The target is a bacterial TIGR04076 family protein.

Its sequence: MYLSAKTLKIRVYDIKGNCPIYKLNQIFYVKNGYILESDINLCMHSLASIMPYYIALSRGIDPRELNIGDKNNQAYVQCLDPCDKTKGGTVTFEITIENFN

Our starting nanobody: QVQLAETGGGLVQPGGARTLSCAASESIVSDYVMGWYRQAPGKPRELVAEILATGSEIYGDSLKGRFTISRDNAANTVNLQMNNLAPEDTALYYCNAIDNRRGEYGEYWGQGTQVTVSS

Here is the predicted structure of the unmutated complex.
Amino acid sequence: MYLSAKTLKIRVYDIKGNCPIYKLNQIFYVKNGYILESDINLCMHSLASIMPYYIALSRGIDPRELNIGDKNNQAYVQCLDPCDKTKGGTVTFEITIENFN
Amino acid sequence: QVQLAETGGGLVQPGGARTLSCAASESIVSDYVMGWYRQAPGKPRELVAEILATGSEIYGDSLKGRFTISRDNAANTVNLQMNNLAPEDTALYYCNAIDNRRGEYGEYWGQGTQVTVSS
Repeated sequence: MYLSAKTLKIRVYDIKGNCPIYKLNQIFYVKNGYILESDINLCMHSLASIMPYYIALSRGIDPRELNIGDKNNQAYVQCLDPCDKTKGGTVTFEITIENFN
Repeated sequence: QVQLAETGGGLVQPGGARTLSCAASESIVSDYVMGWYRQAPGKPRELVAEILATGSEIYGDSLKGRFTISRDNAANTVNLQMNNLAPEDTALYYCNAIDNRRGEYGEYWGQGTQVTVSS
């Protein structure tokens, strides 16, 4: 466990189309840089959009340096996986780096 | 309409302890994501602790293991135990509740309780 790892708060920011899994404003976390904590069901396809970034974000890398945000502590990633199986729903996650300084 | 009321703030000597309590106006503490944030003057609001409906606890990484969140479902409260307080802990502490299972814009905030650690 890394003392310098930032908590990531992941929020369902936007949903285009129909998604049977997520509702707007639902949240889950990356804790300690490697633990996924959630009290809701998570779509496995949507997690793929988070996987390329969570290590860097957990170490406090500014999302603007990763070209996935417009502020120093909030990143946005988009999942194009179909949430309704056939139509292609689009979920955008907002990833907040908690306690960013 | 959910209302949150924080108590337990005040002036504390360095090295002291304090317990903050947040009472909810509805029976939500077992079902919502409950938490504490703090904000010092001129600084952004920062995560102190959250407790998920599953019981999982999330802490801000600027804390040195000195803070503990717990909930009391019978009293419908969420509590923050703070130990070994230092002047850097001086802030307005806010209770927060999120209706995560229903997926609404259901984030609720208390008005805050001030904790001041004297130098």

Every structure and binding outcome here is a model's prediction, and none is measured.

Predicted affinity for the target after Y59T and G106D, numbering the nanobody sequentially, is essentially unchanged. Position 59 in CDR2 loses its backbone hydrogen bond to target T7, while 106 in CDR3 has no lasting partner either way. Binder D61 also loses its salt bridge to target K6, perhaps offset by new CDR3 hydrogen bonds to target L24 and Q26. The starting design remains our reference, the best so far.

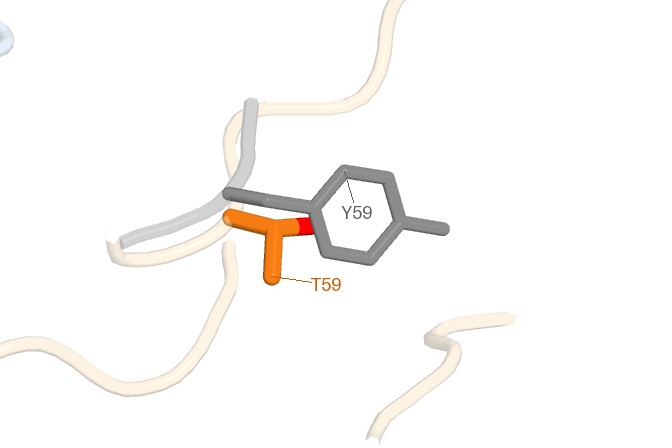
Y59T, with the old side chain gray and the new one orange; target residues, blue in other close-ups, are too distant to appear. Each close-up shows one of several predicted models, with close polar atoms joined by dashes; the description keeps to bonds found in a majority of the models.

For E104K and Y105S in CDR3, the model expects binding to hold. Residue 104 only grazes target L24 and N25 with either charge, and serine gives up the tyrosine's contact with N25. That contact seems dispensable, and we keep the reference.

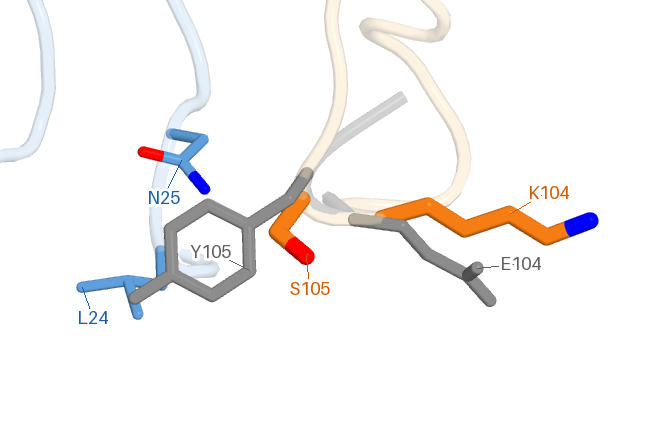
E104K and Y105S with target L24 and N25.

Now we look at S56A with G103S, and the prediction is enhanced binding. In CDR2, alanine gives up a hydrogen bond to target E37. In CDR3, serine rests against target K23, which glycine only brushed. The added contact may outweigh the lost bond, though we cannot credit either mutation alone. Both enter the reference.

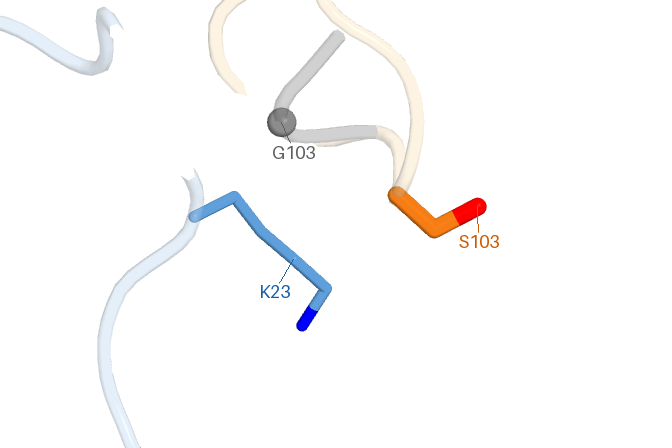
G103S beside target K23, with the old binder overlaid on the new pose.

Assuming the binder acquires E57F and I58L, the modelled complex is far less stable. In the reference CDR2, the E57 backbone hydrogen-bonds to target K31, and I58 nestles among target T7, Y29, K31 and E37. The model cannot place this variant reliably, so we have no new contacts to interpret, and we discard it.

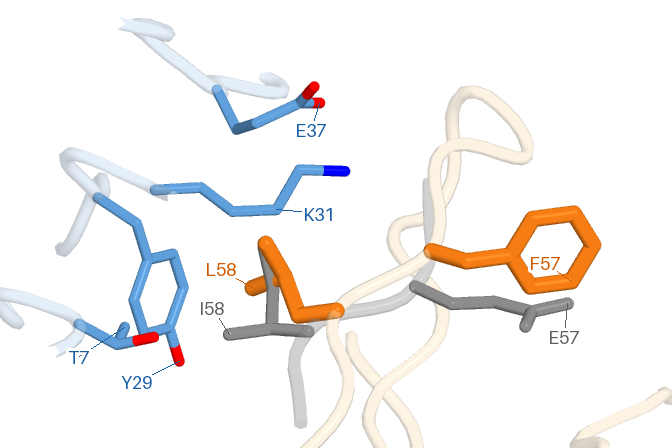
I58L and E57F with target T7, Y29, K31 and E37.

Predicted binding after L52I and Y105I is on par with that of the reference. Isoleucine at 52 keeps leucine's contacts with target Y29, E37 and S38 and adds D39. Meanwhile, position 105 lets go of target N25, and binder I58 loses target K31 and E37. Gains and losses may cancel, and neither mutation is kept.

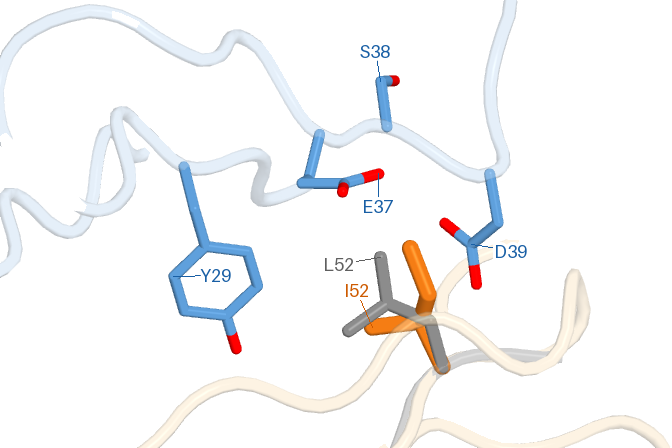
L52I with target Y29, E37, S38 and D39.

Computed binding under I58F and S103A is severely impaired. Alanine still meets target K23, and phenylalanine keeps all of isoleucine's partners while reaching target F100 and N101. In the binder's framework, however, E46 loses its hydrogen bond to target N99, and L47 comes away from target T7 and E98. The larger ring may shift how the binder sits, so extra contacts need not mean a better fit. The reference stands.

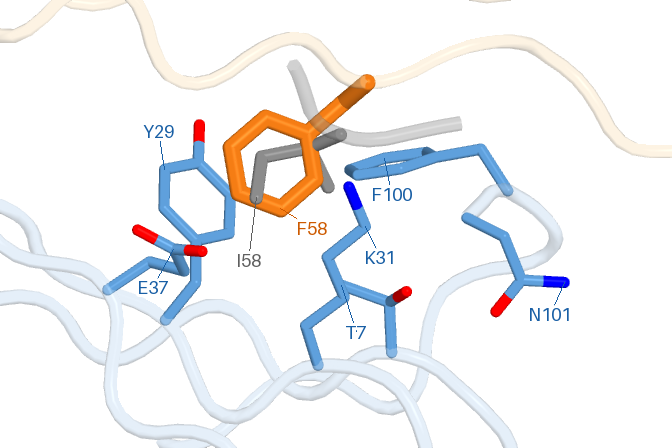
I58F with target T7, Y29, K31, E37, F100 and N101.

Expected affinity after T54M and I58Q is sharply reduced. In the reference, T54 lies against target D39, and I58 against target Y29 and its neighbours. No dependable arrangement emerges for the variant. Polar glutamine may be a poor substitute for that hydrophobic packing, although methionine could contribute, and we drop both.

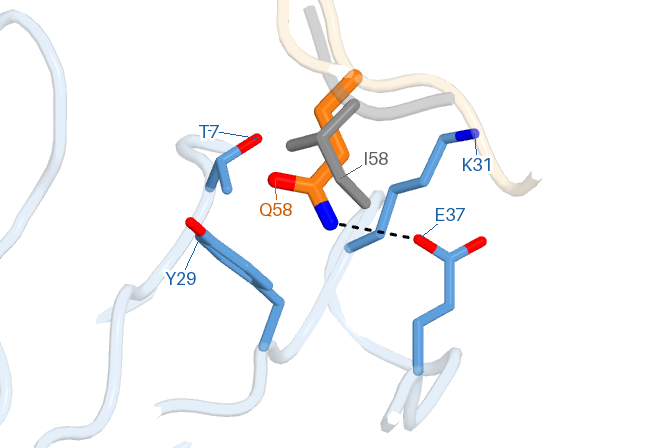
I58Q with target T7, Y29, K31 and E37.

For T54K and R102Y, the model expects binding to stay level. Lysine stays against the acidic target D39, gaining a backbone hydrogen bond but no salt bridge. Binder A53 also gains a bond to D39, while binder N100 loses one. In CDR3, either residue at 102 only skims target K23. We carry neither forward.

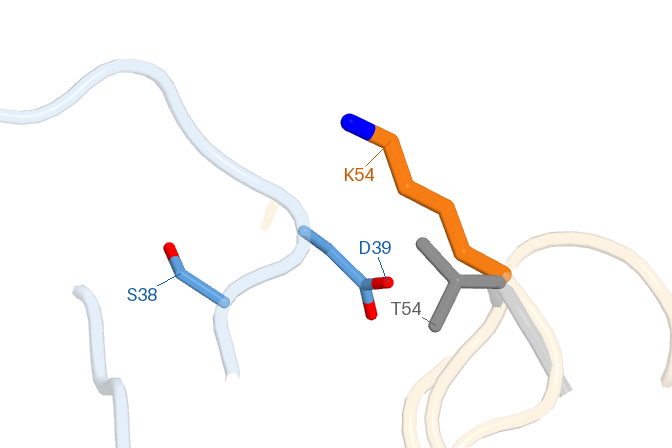
T54K with target S38 and D39.

Next we look at S103T with Y105F, and the predicted effect on binding is negligible. Threonine loosens the contact with target K23, while phenylalanine, lacking tyrosine's hydroxyl, lies against target Q26 as well as N25. This looks like an even trade within CDR3, and the reference stays.

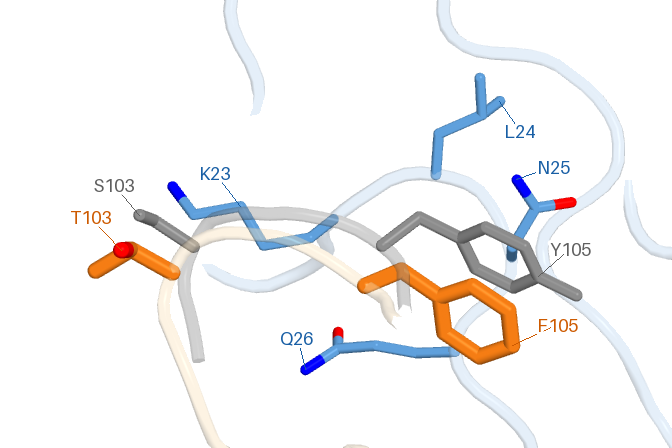
Y105F and S103T with target K23, L24, N25 and Q26.

If the binder takes on Y59F, I98R and Y105F, the complex is predicted to be less stable. Position 59 keeps its backbone bond to target T7, and 98 in CDR3 still meets target I27, but 105 now hardly reaches target N25. Binder L47 and I58 lose target T7, and binder S103 loses target K23. Charged arginine may suit hydrophobic I27 poorly, though this variant does not isolate it. We set all three aside.

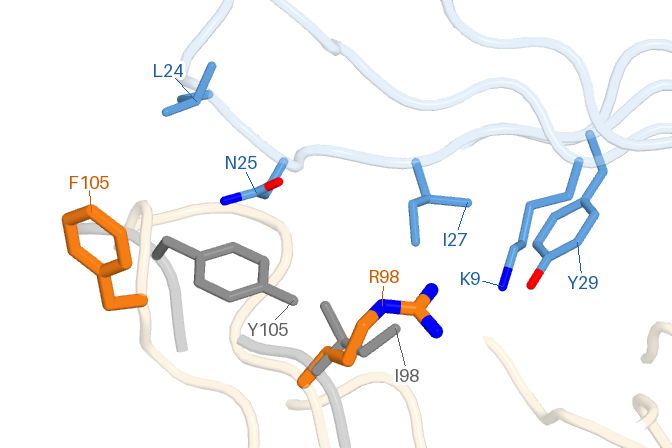
I98R and Y105F with target K9, L24, N25, I27 and Y29.

Modelled binding after A56L and I58V is far worse than that of the reference. Leucine adds bulk where alanine just brushes target E37, and valine shortens the side chain lying among target T7, Y29, K31 and E37. Crowding or lost packing could be responsible, but the modelled complex is too uncertain to tell. Neither is retained.

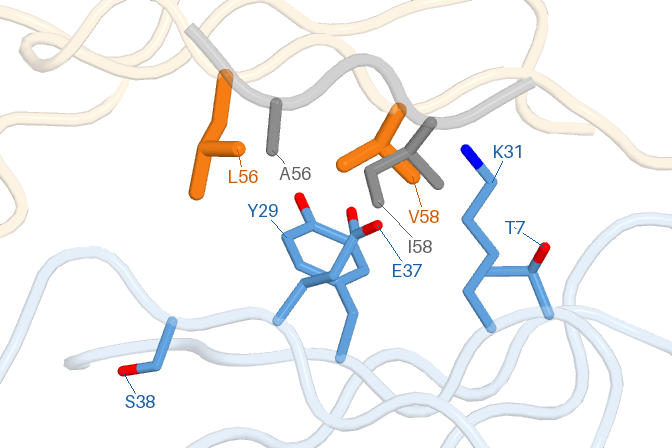
I58V and A56L with target T7, Y29, K31, E37 and S38.

Under L52K, I58Q and Y105H, predicted binding is greatly impaired. In the reference, L52 and I58 both cover target Y29 and E37, and Y105 meets target N25. The variant has no trustworthy placement. Making both CDR2 side chains polar plausibly removes a hydrophobic surface that suits the target's ring. We stay with the reference.

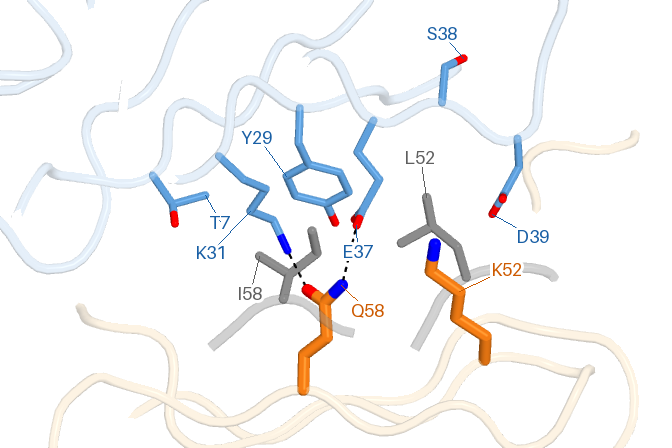
I58Q and L52K with target T7, Y29, K31, E37, S38 and D39.

Computed affinity after E50Y and A53F in CDR2 is reduced. Tyrosine replaces glutamate's hydrogen bond to target Y29 with packing, and bonds to target E98. Phenylalanine stays against target D39 and adds a backbone bond. Yet binder E46 and N100 lose their hydrogen bonds to target N99 and D39, respectively. Two new rings may be too bulky here, and we keep neither.

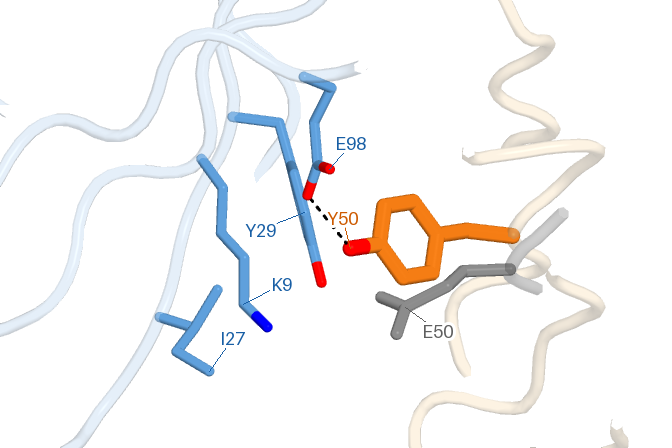
E50Y with target K9, I27, Y29 and E98.

For E50L and E107Y, the model expects binding to rise. Leucine also swaps the hydrogen bond to target Y29 for packing, with less bulk than tyrosine. The gain comes despite lost bonds from binder E46 to target N99 and from binder Y59 to target T7. Position 107 in CDR3 has no lasting contact before or after, which points to leucine, but each mutation removes a negative charge and neither is tested alone. This becomes the reference.

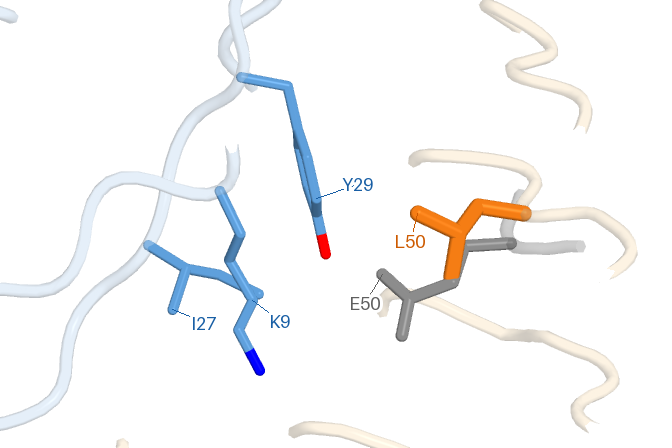
E50L with target K9, I27 and Y29.

We turn to T54D, E57D and Y107D, and the prediction is much weaker binding. Aspartate replaces a threonine touching target D39, shortens the residue whose backbone bonds to target K31, and returns negative charge to 107. Repulsion from target D39 and E37 is plausible, but the model finds no convincing complex in which to check it. The reference is unchanged.

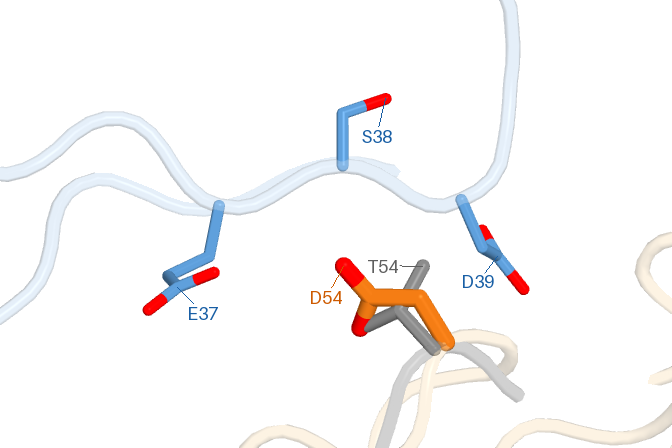
T54D overlaid on the earlier design's pose, with target E37, S38 and D39.

Assuming the binder acquires V33I, I98L and S103P, we get a more stable predicted complex. In CDR1, valine only grazed target Y29 and D39, whereas the longer isoleucine settles against I27 and D39. Leucine at 98 keeps target I27. At 103, the reference serine bonds to the target L24 backbone and touches Q26; proline gives up that bond and lies across target K23, N25 and Q26. Binder R101 gains a backbone bond to target K23. Fuller packing and a stiffer CDR3 may both help, and all three mutations are kept.

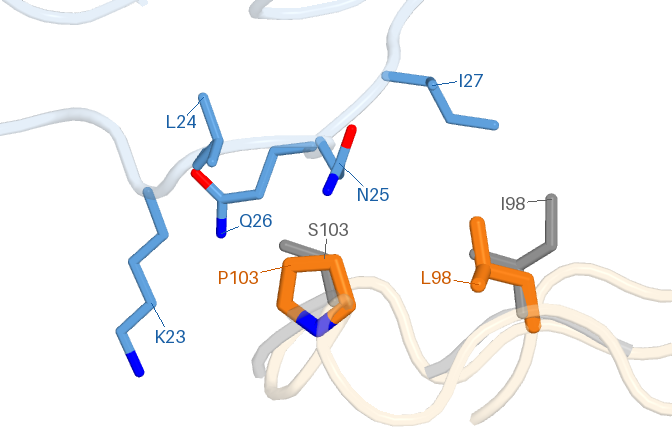
S103P and I98L with target K23, L24, N25, Q26 and I27.

That variant is the best overall, with a confidently modelled interface and far better predicted binding than the start. It carries V33I, E50L, S56A, I98L, G103P and E107Y.

Its sequence: QVQLAETGGGLVQPGGARTLSCAASESIVSDYIMGWYRQAPGKPRELVALILATGAEIYGDSLKGRFTISRDNAANTVNLQMNNLAPEDTALYYCNALDNRRPEYGYYWGQGTQVTVSS

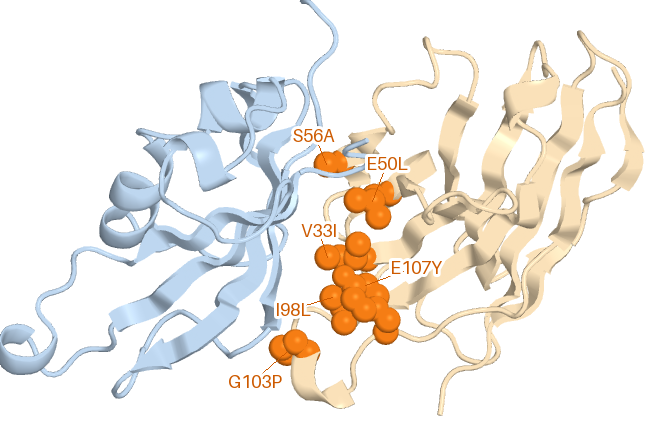
The final complex, with the target pale blue, the binder pale orange and side chains that differ from the start as orange spheres.

So what does this target want? The predictions favor aliphatic side chains around its exposed I27 and Y29: binder I33 and L98 on the former, and L50, L52 and I58 on the latter. Keep isoleucine at 58, since every variant replacing it fares far worse, although each carries other mutations too. The best design also has a small alanine at 56 beside target E37, and proline at 103 against target K23, N25 and Q26.

Around that packing it preserves polar links, from binder N100 to target Q26, I27 and D39, from binder D61 to target K6, and from the backbones of binder L47 and E57 to target N99 and K31. Binder positions 102 and 104 to 106 appear tolerant. With the caution that mutations come in groups, the predictions argue against aromatic rings at both 50 and 53, arginine at 98, and added acidic residues facing target D39.